Q: What chemical problem does this site pose for a binder?

A: The target is a GDSL-type esterase/lipase family protein from Xanthomonas. The site is mostly loops, where aromatic and aliphatic side chains lie among many aspartates and a few arginines, so a binder must cover greasy surface while accommodating charge. All structures and outcomes here are computed, and none is confirmed by experiment.

Q: The target sequence is: NAGISGGRVLRDRMGQNALARLDRDVLAQPGVRTLILLMGINDISWYGTPFAPDDAPVPAEDLIAGYRQVLQRAQAHGLRVIGATLTPFEGALPDSPIPGYYSPQKEAVRQQVNAWLRAGNGFDAILDFDALLRDPAHPTRMRADMDSGDHLHPGDAGYAAMAEAAAQLLGATAAASTSAATDAVDTDAAAR

The starting binder, a nanobody, is: QVQLQESGGGTVQPGGSLKLSCSAAPEPGYTPIAMGWFRQAPGQEREFVAGIIGGFGSTYYADSVKGRFTISRDNAMNAVYLQMNSVKAEDTAVYYCAALYPKRTNGKVRSFLYWGQGTQVTVSS

In silico complex, binder last:
């Protein structure tokens, strides 16, 4: 398990392509009532690295515009939409460092997107995974006990903590809802 | 250990097409974080051609090949392909497959970048 699969599903080309993937992977699935958006880190991290050297920097406003488009379409189809903050990634992939994968500029974008997410901005709820997984003494870094060892993907404890937080939110929301429908289809891998 | 095997290289006329393949034979439990194609022409440094990132397969291209080359992946075969269309003389190079794979060792996950041996592509009239 390489991480939270939902973020990768809805991250690419925040705009035109994100809506097509929403339609295919979420709206076409029967019984889906809740969408958790776990996306953005790859939009921030890969540009300018050797695997995407010609791609332009992605400013926070582009990511936010993509979030708004997904949010608007999902809510128009009756889904409850939960946003999730982007988790720390300083020092990621230490055994084969990828030049440019992390930078102060990319961290600033992560912080801007997280601030926007924490402000609510139309989401039905927010899962603050950044606060959950970060090292309080070094908040650009993941806590060692939550880390898989590569400083990017949560380890077993990290995924368990994310799953617990999501379950509590969905349980409380489901208790207030009249629906017996299943939870979001594109959930994180920690539910395993 | 991950082993990358490239195939499909050869000679092609300008304007023609060629398809490169790279298959990995990873040990069980390995899923690539990134796979890609790089190339090196004589007297030049190795340069990026195309990449495919993550389980979803987001793709990236060097400006020099956009619209002409397409990277794709076969998840079941753990293989990546490079479809080269409308080739030009400047596409002549040795093409290398690269993959960034996680490896579980002693309860930790570490990720390593692997390279293939290369396959020659020659564009000549």
């Amino acid at each position: 398990n390489a991480g939270i699969s939902g973020g990768r599903v809805l991250r690419d080309r925040m705009g035109q392509n994100a809506l097509a993937r929403l339609d295919r992977d979420v709206l076409a699935q029967p019984g889906v009532r809740t969408l958790i958006l776990l996306m953005g880190i790859n939009d921030i991290s890969w540009y300018g690295t050797p695997f995407a050297p010609d791609d332009a920097p992605v400013p926070a406003e582009d990511l936010i515009a993509g979030y708004r488009q997904v949010l608007q379409r999902a809510q128009a189809h009756g889904l409850r939409v939960i946003g999730a903050t982007l988790t720390p990634f300083e020092g990621a992939l230490p055994d084969s460092p990828i030049p440019g994968y992390y930078s102060p500029q990319k961290e600033a974008v992560r912080q801007q997107v997280n601030a926007w997410l924490r402000a609510g901005n139309g989401f039905d709820a927010i899962l603050d995974f950044d606060a959950l997984l970060r090292d309080p003494a070094h908040p650009t870094r993941m806590r060692a006990d939550m880390d898989s060892g590569d400083h990017l993907h949560p380890g077993d404890a990290g995924y368990a903590a994310m799953a617990e937080a999501a379950a509590q939110l969905l349980g409380a929301t489901a208790a207030a809802s009249t629906s017996a429908a299943t939870d979001a289809v594109d959930t994180d891998a920690a539910a395993r | 250990q991950v082993q990358l095997q490239e195939s499909g290289g050869g000679t092609v006329q300008p304007g023609g097409s060629l398809k490169l393949s790279c298959s990995a034979a990873p040990e069980p439990g390995y899923t690539p974080i990134a796979m890609g194609w790089f190339r090196q022409a004589p007297g030049q440094e190795r340069e990026f051609v195309a990449g495919i990132i993550g389980g979803f397969g987001s793709t990236y291209y060097a400006d020099s090949v956009k619209g002409r080359f397409t990277i794709s992946r076969d998840n079941a075969m753990n293989a990546v392909y490079l479809q080269m269309n409308s080739v030009k003389a400047e596409d002549t190079a040795v093409y290398y497959c690269a993959a960034l794979y996680p490896k579980r060792t002693n309860g930790k996950v570490r990720s390593f970048l692997y390279w293939g041996q290369g396959t020659q592509v020659t564009v000549s009239s």

Numbering runs sequentially along each chain, without an antibody scheme. What do the binder edits Ala34→Val and Met35→Leu do in CDR1?

A: Ala34 rests against the target's Trp46 and Phe51, while Met35 only grazes Phe51. The predicted effect is positive, and both edits are kept. The new residues have the same partners, but the pose shifts, bringing binder Ile53 to target Asn42 and binder Tyr60 to Trp46. Valine may fill the aromatic patch better, though neither edit is tested alone.

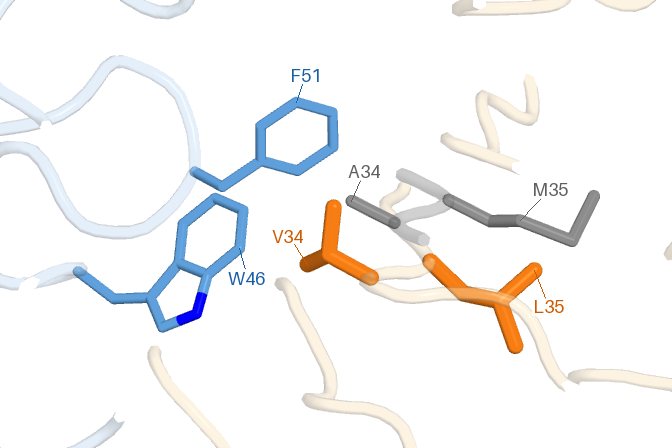
Ala34→Val and Met35→Leu beside target Trp46 and Phe51, with old side chains gray, new ones orange and target residues blue. In every panel, a dashed line is a polar contact in that particular model; only those that persist from model to model count as bonds in the text.

Q: What about Ile33→Phe, also in CDR1?

A: Ile33 lies against the target's Trp46. This edit is expected to hurt badly and is dropped. No reliable pose emerges, so contacts cannot explain it; perhaps the ring lacks room in this arrangement.

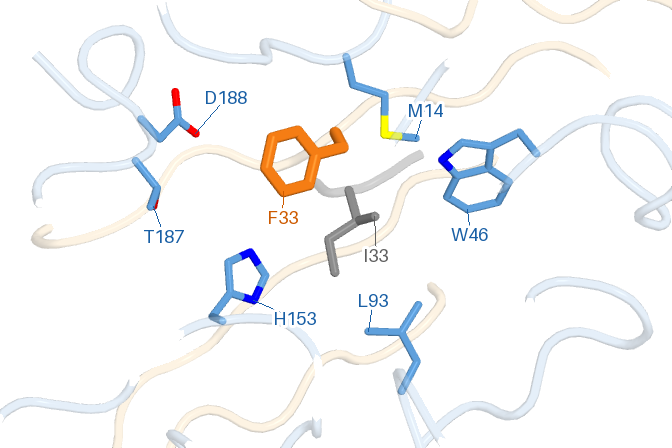
Ile33→Phe near target Trp46, Leu93 and His153.

Q: And Tyr60→Trp in CDR2 with Pro102→Val in CDR3?

A: Tyr60 touches the target's Trp46, Ala52 and Asp55, and Pro102 brushes Ala189 and Ala190. The predicted effect is strongly negative, with no trustworthy pose. Tryptophan might crowd its neighbors, but either edit could be responsible.

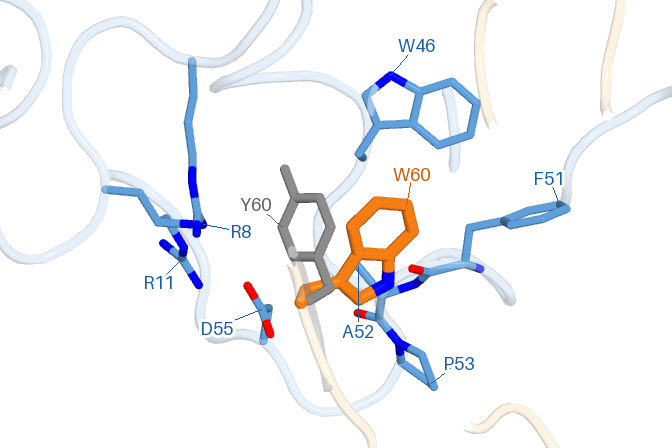
Tyr60→Trp laid onto the earlier pose, near target Trp46, Ala52 and Asp55.

Q: How does Pro102→Leu fare?

A: The proline has only that faint contact with the target's tail. The edit is expected to help and joins the best design so far. Leu102 sits on Ala190, and the pose moves: binder Ile33 and Tyr60 ease off Trp46, while binder Ser111 and Phe112 gain hydrogen bonds to the target's Asp95–Ser96 stretch. Removing proline's backbone constraint may let CDR3 settle there.

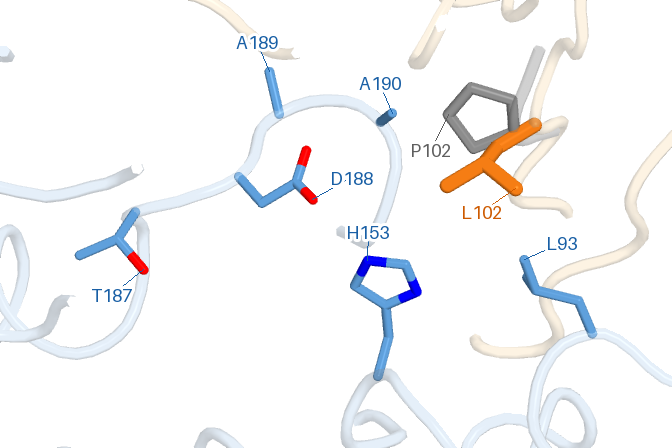
Pro102→Leu near target Ala189 and Ala190.

Q: What happens with Val34→Trp and Phe112→Gln?

A: Val34 meets the target's Trp46 and Phe51, and the backbone of Phe112, in CDR3, hydrogen-bonds to Ser96. Together the edits are expected to hurt greatly, and no dependable pose remains. Excess bulk at 34 and a lost ring at 112 are both plausible causes.

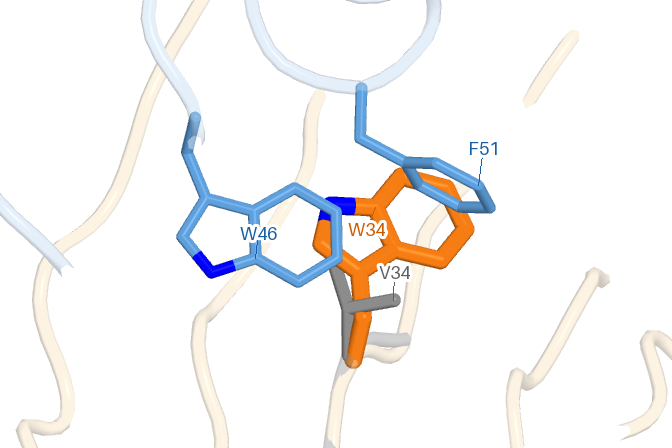
Val34→Trp laid onto the earlier pose, beside target Trp46 and Phe51.

Q: What of Val109→Thr and Arg110→Lys in CDR3?

A: Val109 pairs backbone to backbone with the target's Ser148 and touches Asp150, while Arg110 forms a salt bridge with Asp95. The predicted effect is neutral, so neither edit is kept. Thr109 preserves the pairing and adds a hydrogen bond to Ser148; Lys110 touches Asp95 without the bridge. The gain and loss may cancel, or both may be minor.

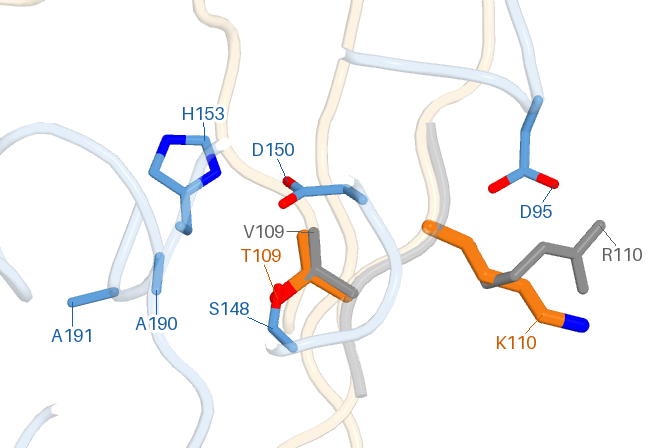
Val109→Thr and Arg110→Lys near target Asp95, Ser148 and Asp150.

Q: Next, Thr31→Ser in CDR1 and Phe56→Tyr in CDR2?

A: Thr31 has no lasting target contact. Phe56 leans on the target's Arg21, and its backbone hydrogen-bonds to Asp12. The prediction hardly moves. Ser31 also finds no partner, while Tyr56 retains those contacts and adds packing on Arg11 and Asp12, apparently to little benefit.

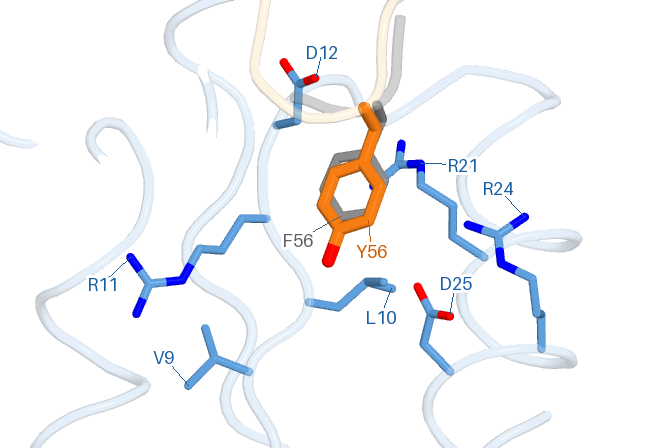
Phe56→Tyr near target Arg11, Asp12 and Arg21.

Q: What does Ser111→Asp do in CDR3?

A: Ser111 hydrogen-bonds through its backbone to the target's Asp95 and Ser96, and through its hydroxyl to the Ser96 backbone. The predicted effect is sharply negative. Asp111 touches Leu93 and Asp95, but of those bonds only the backbone link to Ser96 survives. Losing the hydroxyl and placing a negative charge beside Asp95 probably both contribute.

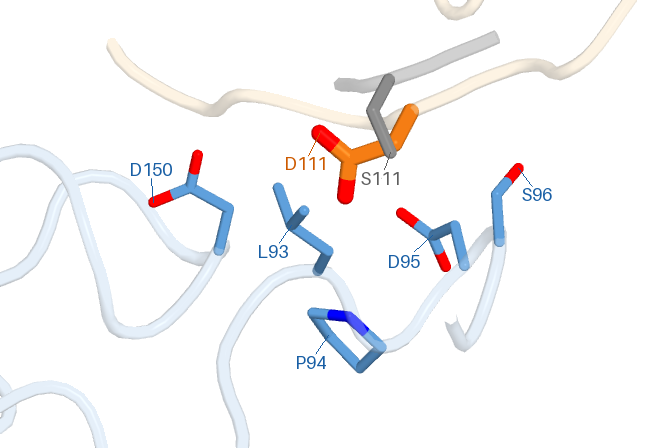
Ser111→Asp near target Leu93, Asp95 and Ser96.

Q: And Phe56→Tyr by itself?

A: Phe56 again starts against the target's Arg21, with its backbone bonded to Asp12. No real change is predicted. Tyrosine keeps both contacts and also rests on Asp12, but its hydroxyl gains no hydrogen bond, which may be why it adds nothing.

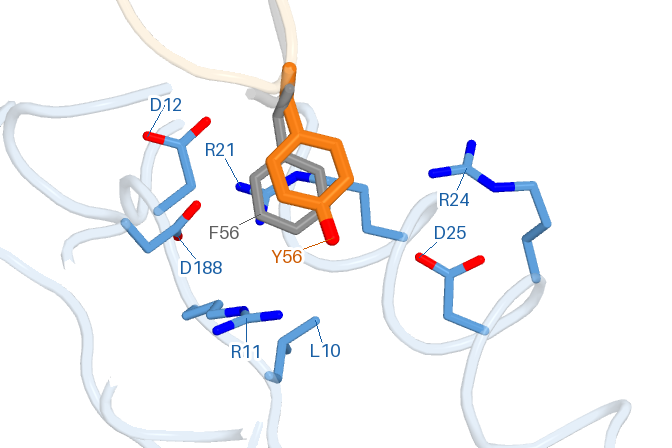
Phe56→Tyr alone, near target Asp12 and Arg21.

Q: How about Arg104→His in CDR3?

A: Arg104 donates a hydrogen bond to the backbone of the target's Pro154. The edit is expected neither to help nor to hurt. The shorter histidine makes no consistent contact, suggesting that this bond is dispensable.

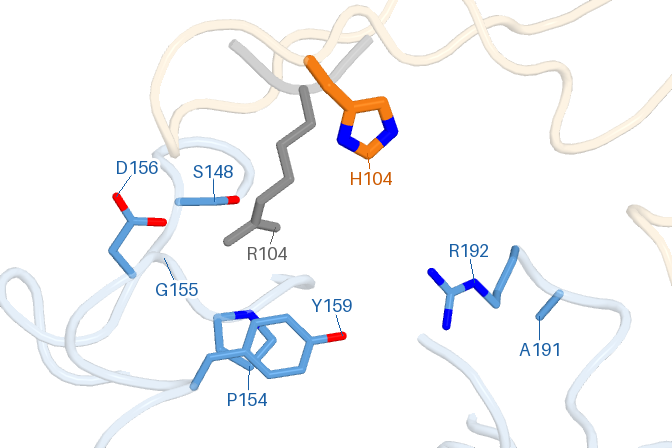
Arg104→His near target Pro154 and Tyr159.

Q: What does Ile33→Phe do now that the binder carries Leu102?

A: Here Ile33 only skims the target's Trp46 and Leu93. The predicted effect is positive, and Phe33 is carried forward. The pose shifts, and the ring nestles among Trp46, Leu93, Ile98, Tyr101, Leu152 and His153, a largely hydrophobic pocket. Binder Tyr60 returns to Trp46, while binder Leu113 leaves Phe51. Only Leu102 distinguishes this design from the earlier Phe33 design, so it probably creates an arrangement that admits the ring.

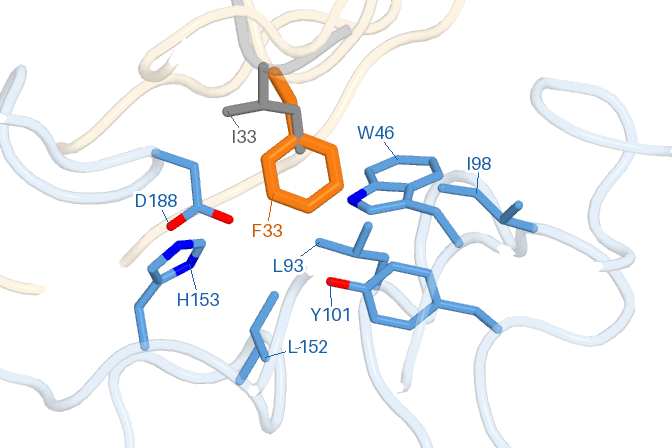
Ile33→Phe among target Trp46, Leu93, Ile98, Tyr101, Leu152 and His153.

Q: What follows from Phe56→Gly and Ser58→Thr in CDR2?

A: Phe56 now lies on the target's Arg11 and Asp12, and Ser58 on Arg13. The predicted effect is negligible. Thr58 stays on Arg13, although binder Tyr60 loses it, and Gly56 just brushes Asp12 and Arg21. This charged edge seems undemanding.

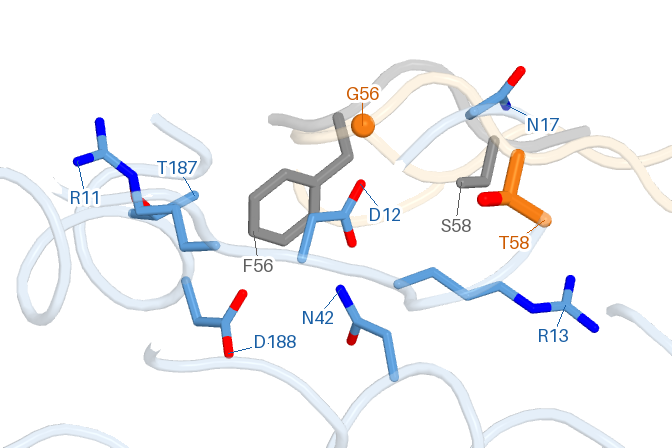
Phe56→Gly and Ser58→Thr near target Arg11, Asp12 and Arg13.

Q: And Asn106→Asp in CDR3?

A: Asn106 has only a glancing contact with the target's Asp156. The outcome is essentially unchanged. Asp106 stays just as peripheral, probably too far out for the like charges to matter.

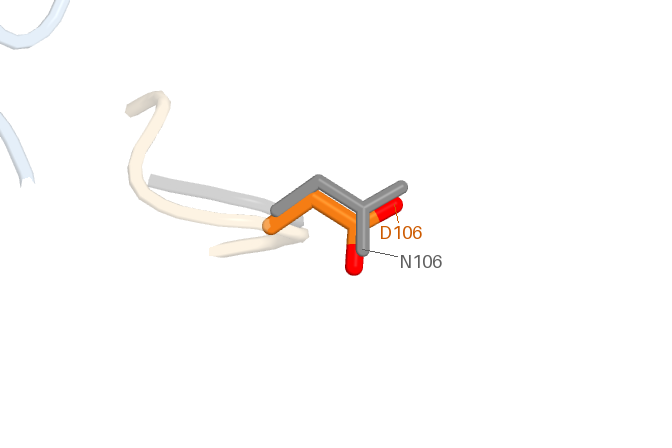
Asn106→Asp, with no target residue close enough to be drawn.

Q: What about Phe56→Gly with Val109→Ile?

A: Phe56 covers the target's Arg11 and Asp12, while Val109 touches Ser148 and Asp150. The predicted effect is again neutral. Gly56 scarcely reaches Asp12, and Ile109 extends to His153 while keeping the backbone pairing with Ser148. That pairing, shared by valine, threonine and isoleucine, may matter more than the side chain.

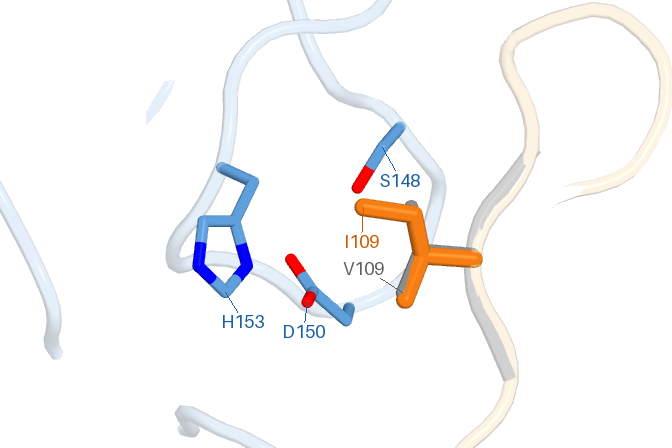
Val109→Ile near target Ser148, Asp150 and His153.

Q: How does Phe33→Leu turn out?

A: Phe33 occupies the pocket bounded by the target's Trp46, Leu93 and their neighbors. Little difference is predicted, and Phe33 stays. Leucine packs only on Trp46 and Leu93, so firm contact with that pair, which isoleucine lacked alongside Leu102, may be what counts.

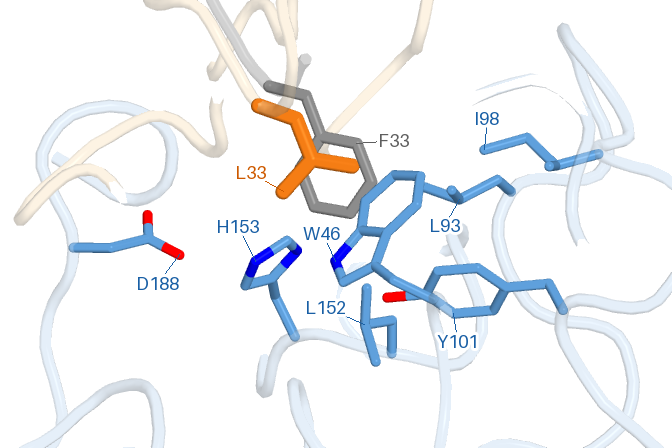
Phe33→Leu near target Trp46, Leu93, Ile98 and Tyr101.

Q: And Phe56→Gly alone?

A: The ring rests on the target's Arg11 and Asp12. Its removal has no appreciable predicted effect. Gly56 keeps only a faint touch on Asp12, so with tyrosine also neutral, this side chain appears to contribute little.

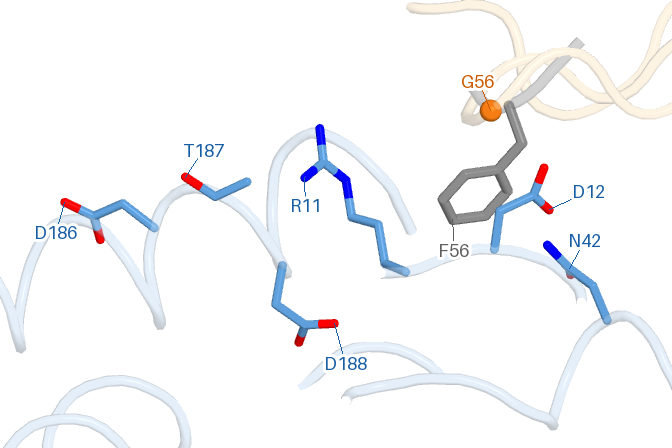
Phe56→Gly near target Arg11 and Asp12.

Q: What does Ser111→Lys do?

A: Ser111 still holds its hydrogen bonds to the target's Asp95 and Ser96. The edit is expected to hurt severely, and no credible pose forms. Since both charges fare badly here, the likelier requirement is serine's small size and hydroxyl, which a positive charge near Asp95 cannot replace.

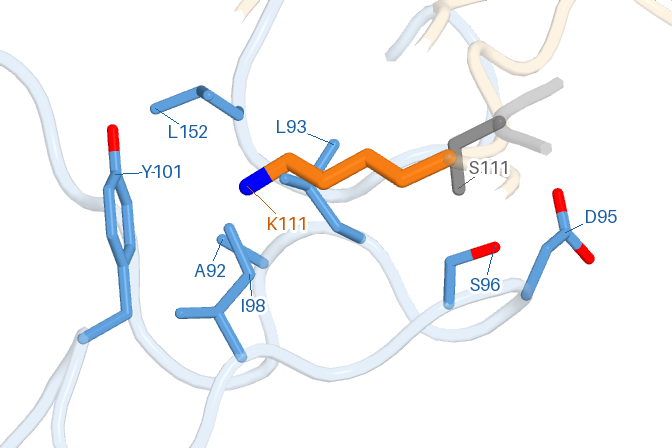
Ser111→Lys laid onto the earlier pose, near target Leu93, Asp95 and Ser96.

Q: And Phe112→Leu?

A: Phe112 makes only slight contact with the target's Ser96. The predicted effect is negative, and the edit is dropped. Leu112 grazes Asp95 and Ser96, but the pose shifts: binder Phe33 loses Ile98 and Tyr101, and binder Tyr60 loses Trp46. Direct contacts explain little, so the ring may support the shape of CDR3.

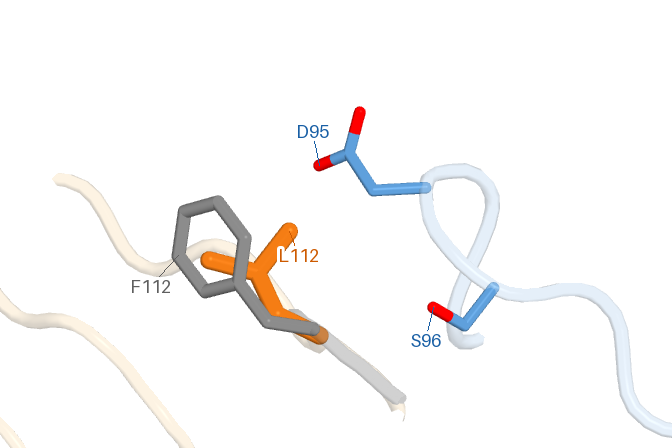
Phe112→Leu near target Asp95 and Ser96.

Q: Which design is best overall?

A: The one carrying Ile33→Phe, Ala34→Val, Met35→Leu and Pro102→Leu. It is predicted to be far better than the start, and its interface is modelled with confidence.

Its sequence is: QVQLQESGGGTVQPGGSLKLSCSAAPEPGYTPFVLGWFRQAPGQEREFVAGIIGGFGSTYYADSVKGRFTISRDNAMNAVYLQMNSVKAEDTAVYYCAALYLKRTNGKVRSFLYWGQGTQVTVSS

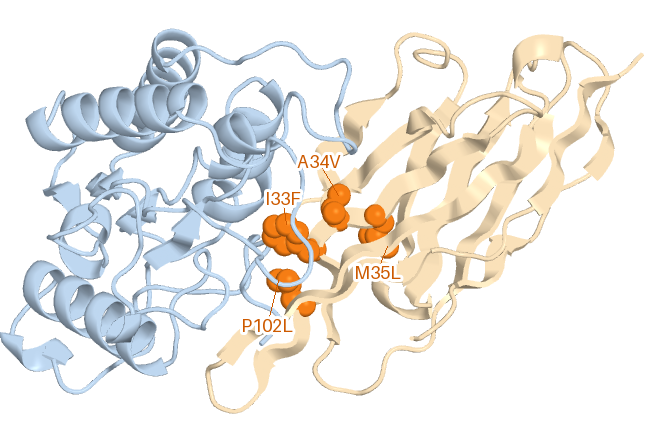
The whole final complex, with the target pale blue, the binder pale orange and side chains that differ from the start as orange spheres.

Q: What does this target want from a binder?

A: The predictions favor hydrophobic cover for the target's Trp46, Phe51 and Leu93. Binder position 33 suits phenylalanine or leucine, with phenylalanine favored only once Leu102 is present. Val34, introduced with Leu35, covers Trp46 and Phe51, flanked by Ile53 and Tyr60 on Trp46 and by framework Phe38 and Phe48 on Phe51.

In CDR3, they favor a small, neutral Ser111 bonded to the target's Asp95–Ser96 stretch, with phenylalanine at 112. The backbone pairing of position 109 with target Ser148 persists across the side chains tried. Binder positions 56, 104 and 106 look tolerant, and extra contacts alone promise no gain.

The clearest things to avoid are aspartate or lysine at 111 and leucine at 112. Tryptophan at 34 or 60 is also suspect, although each appears only alongside another edit.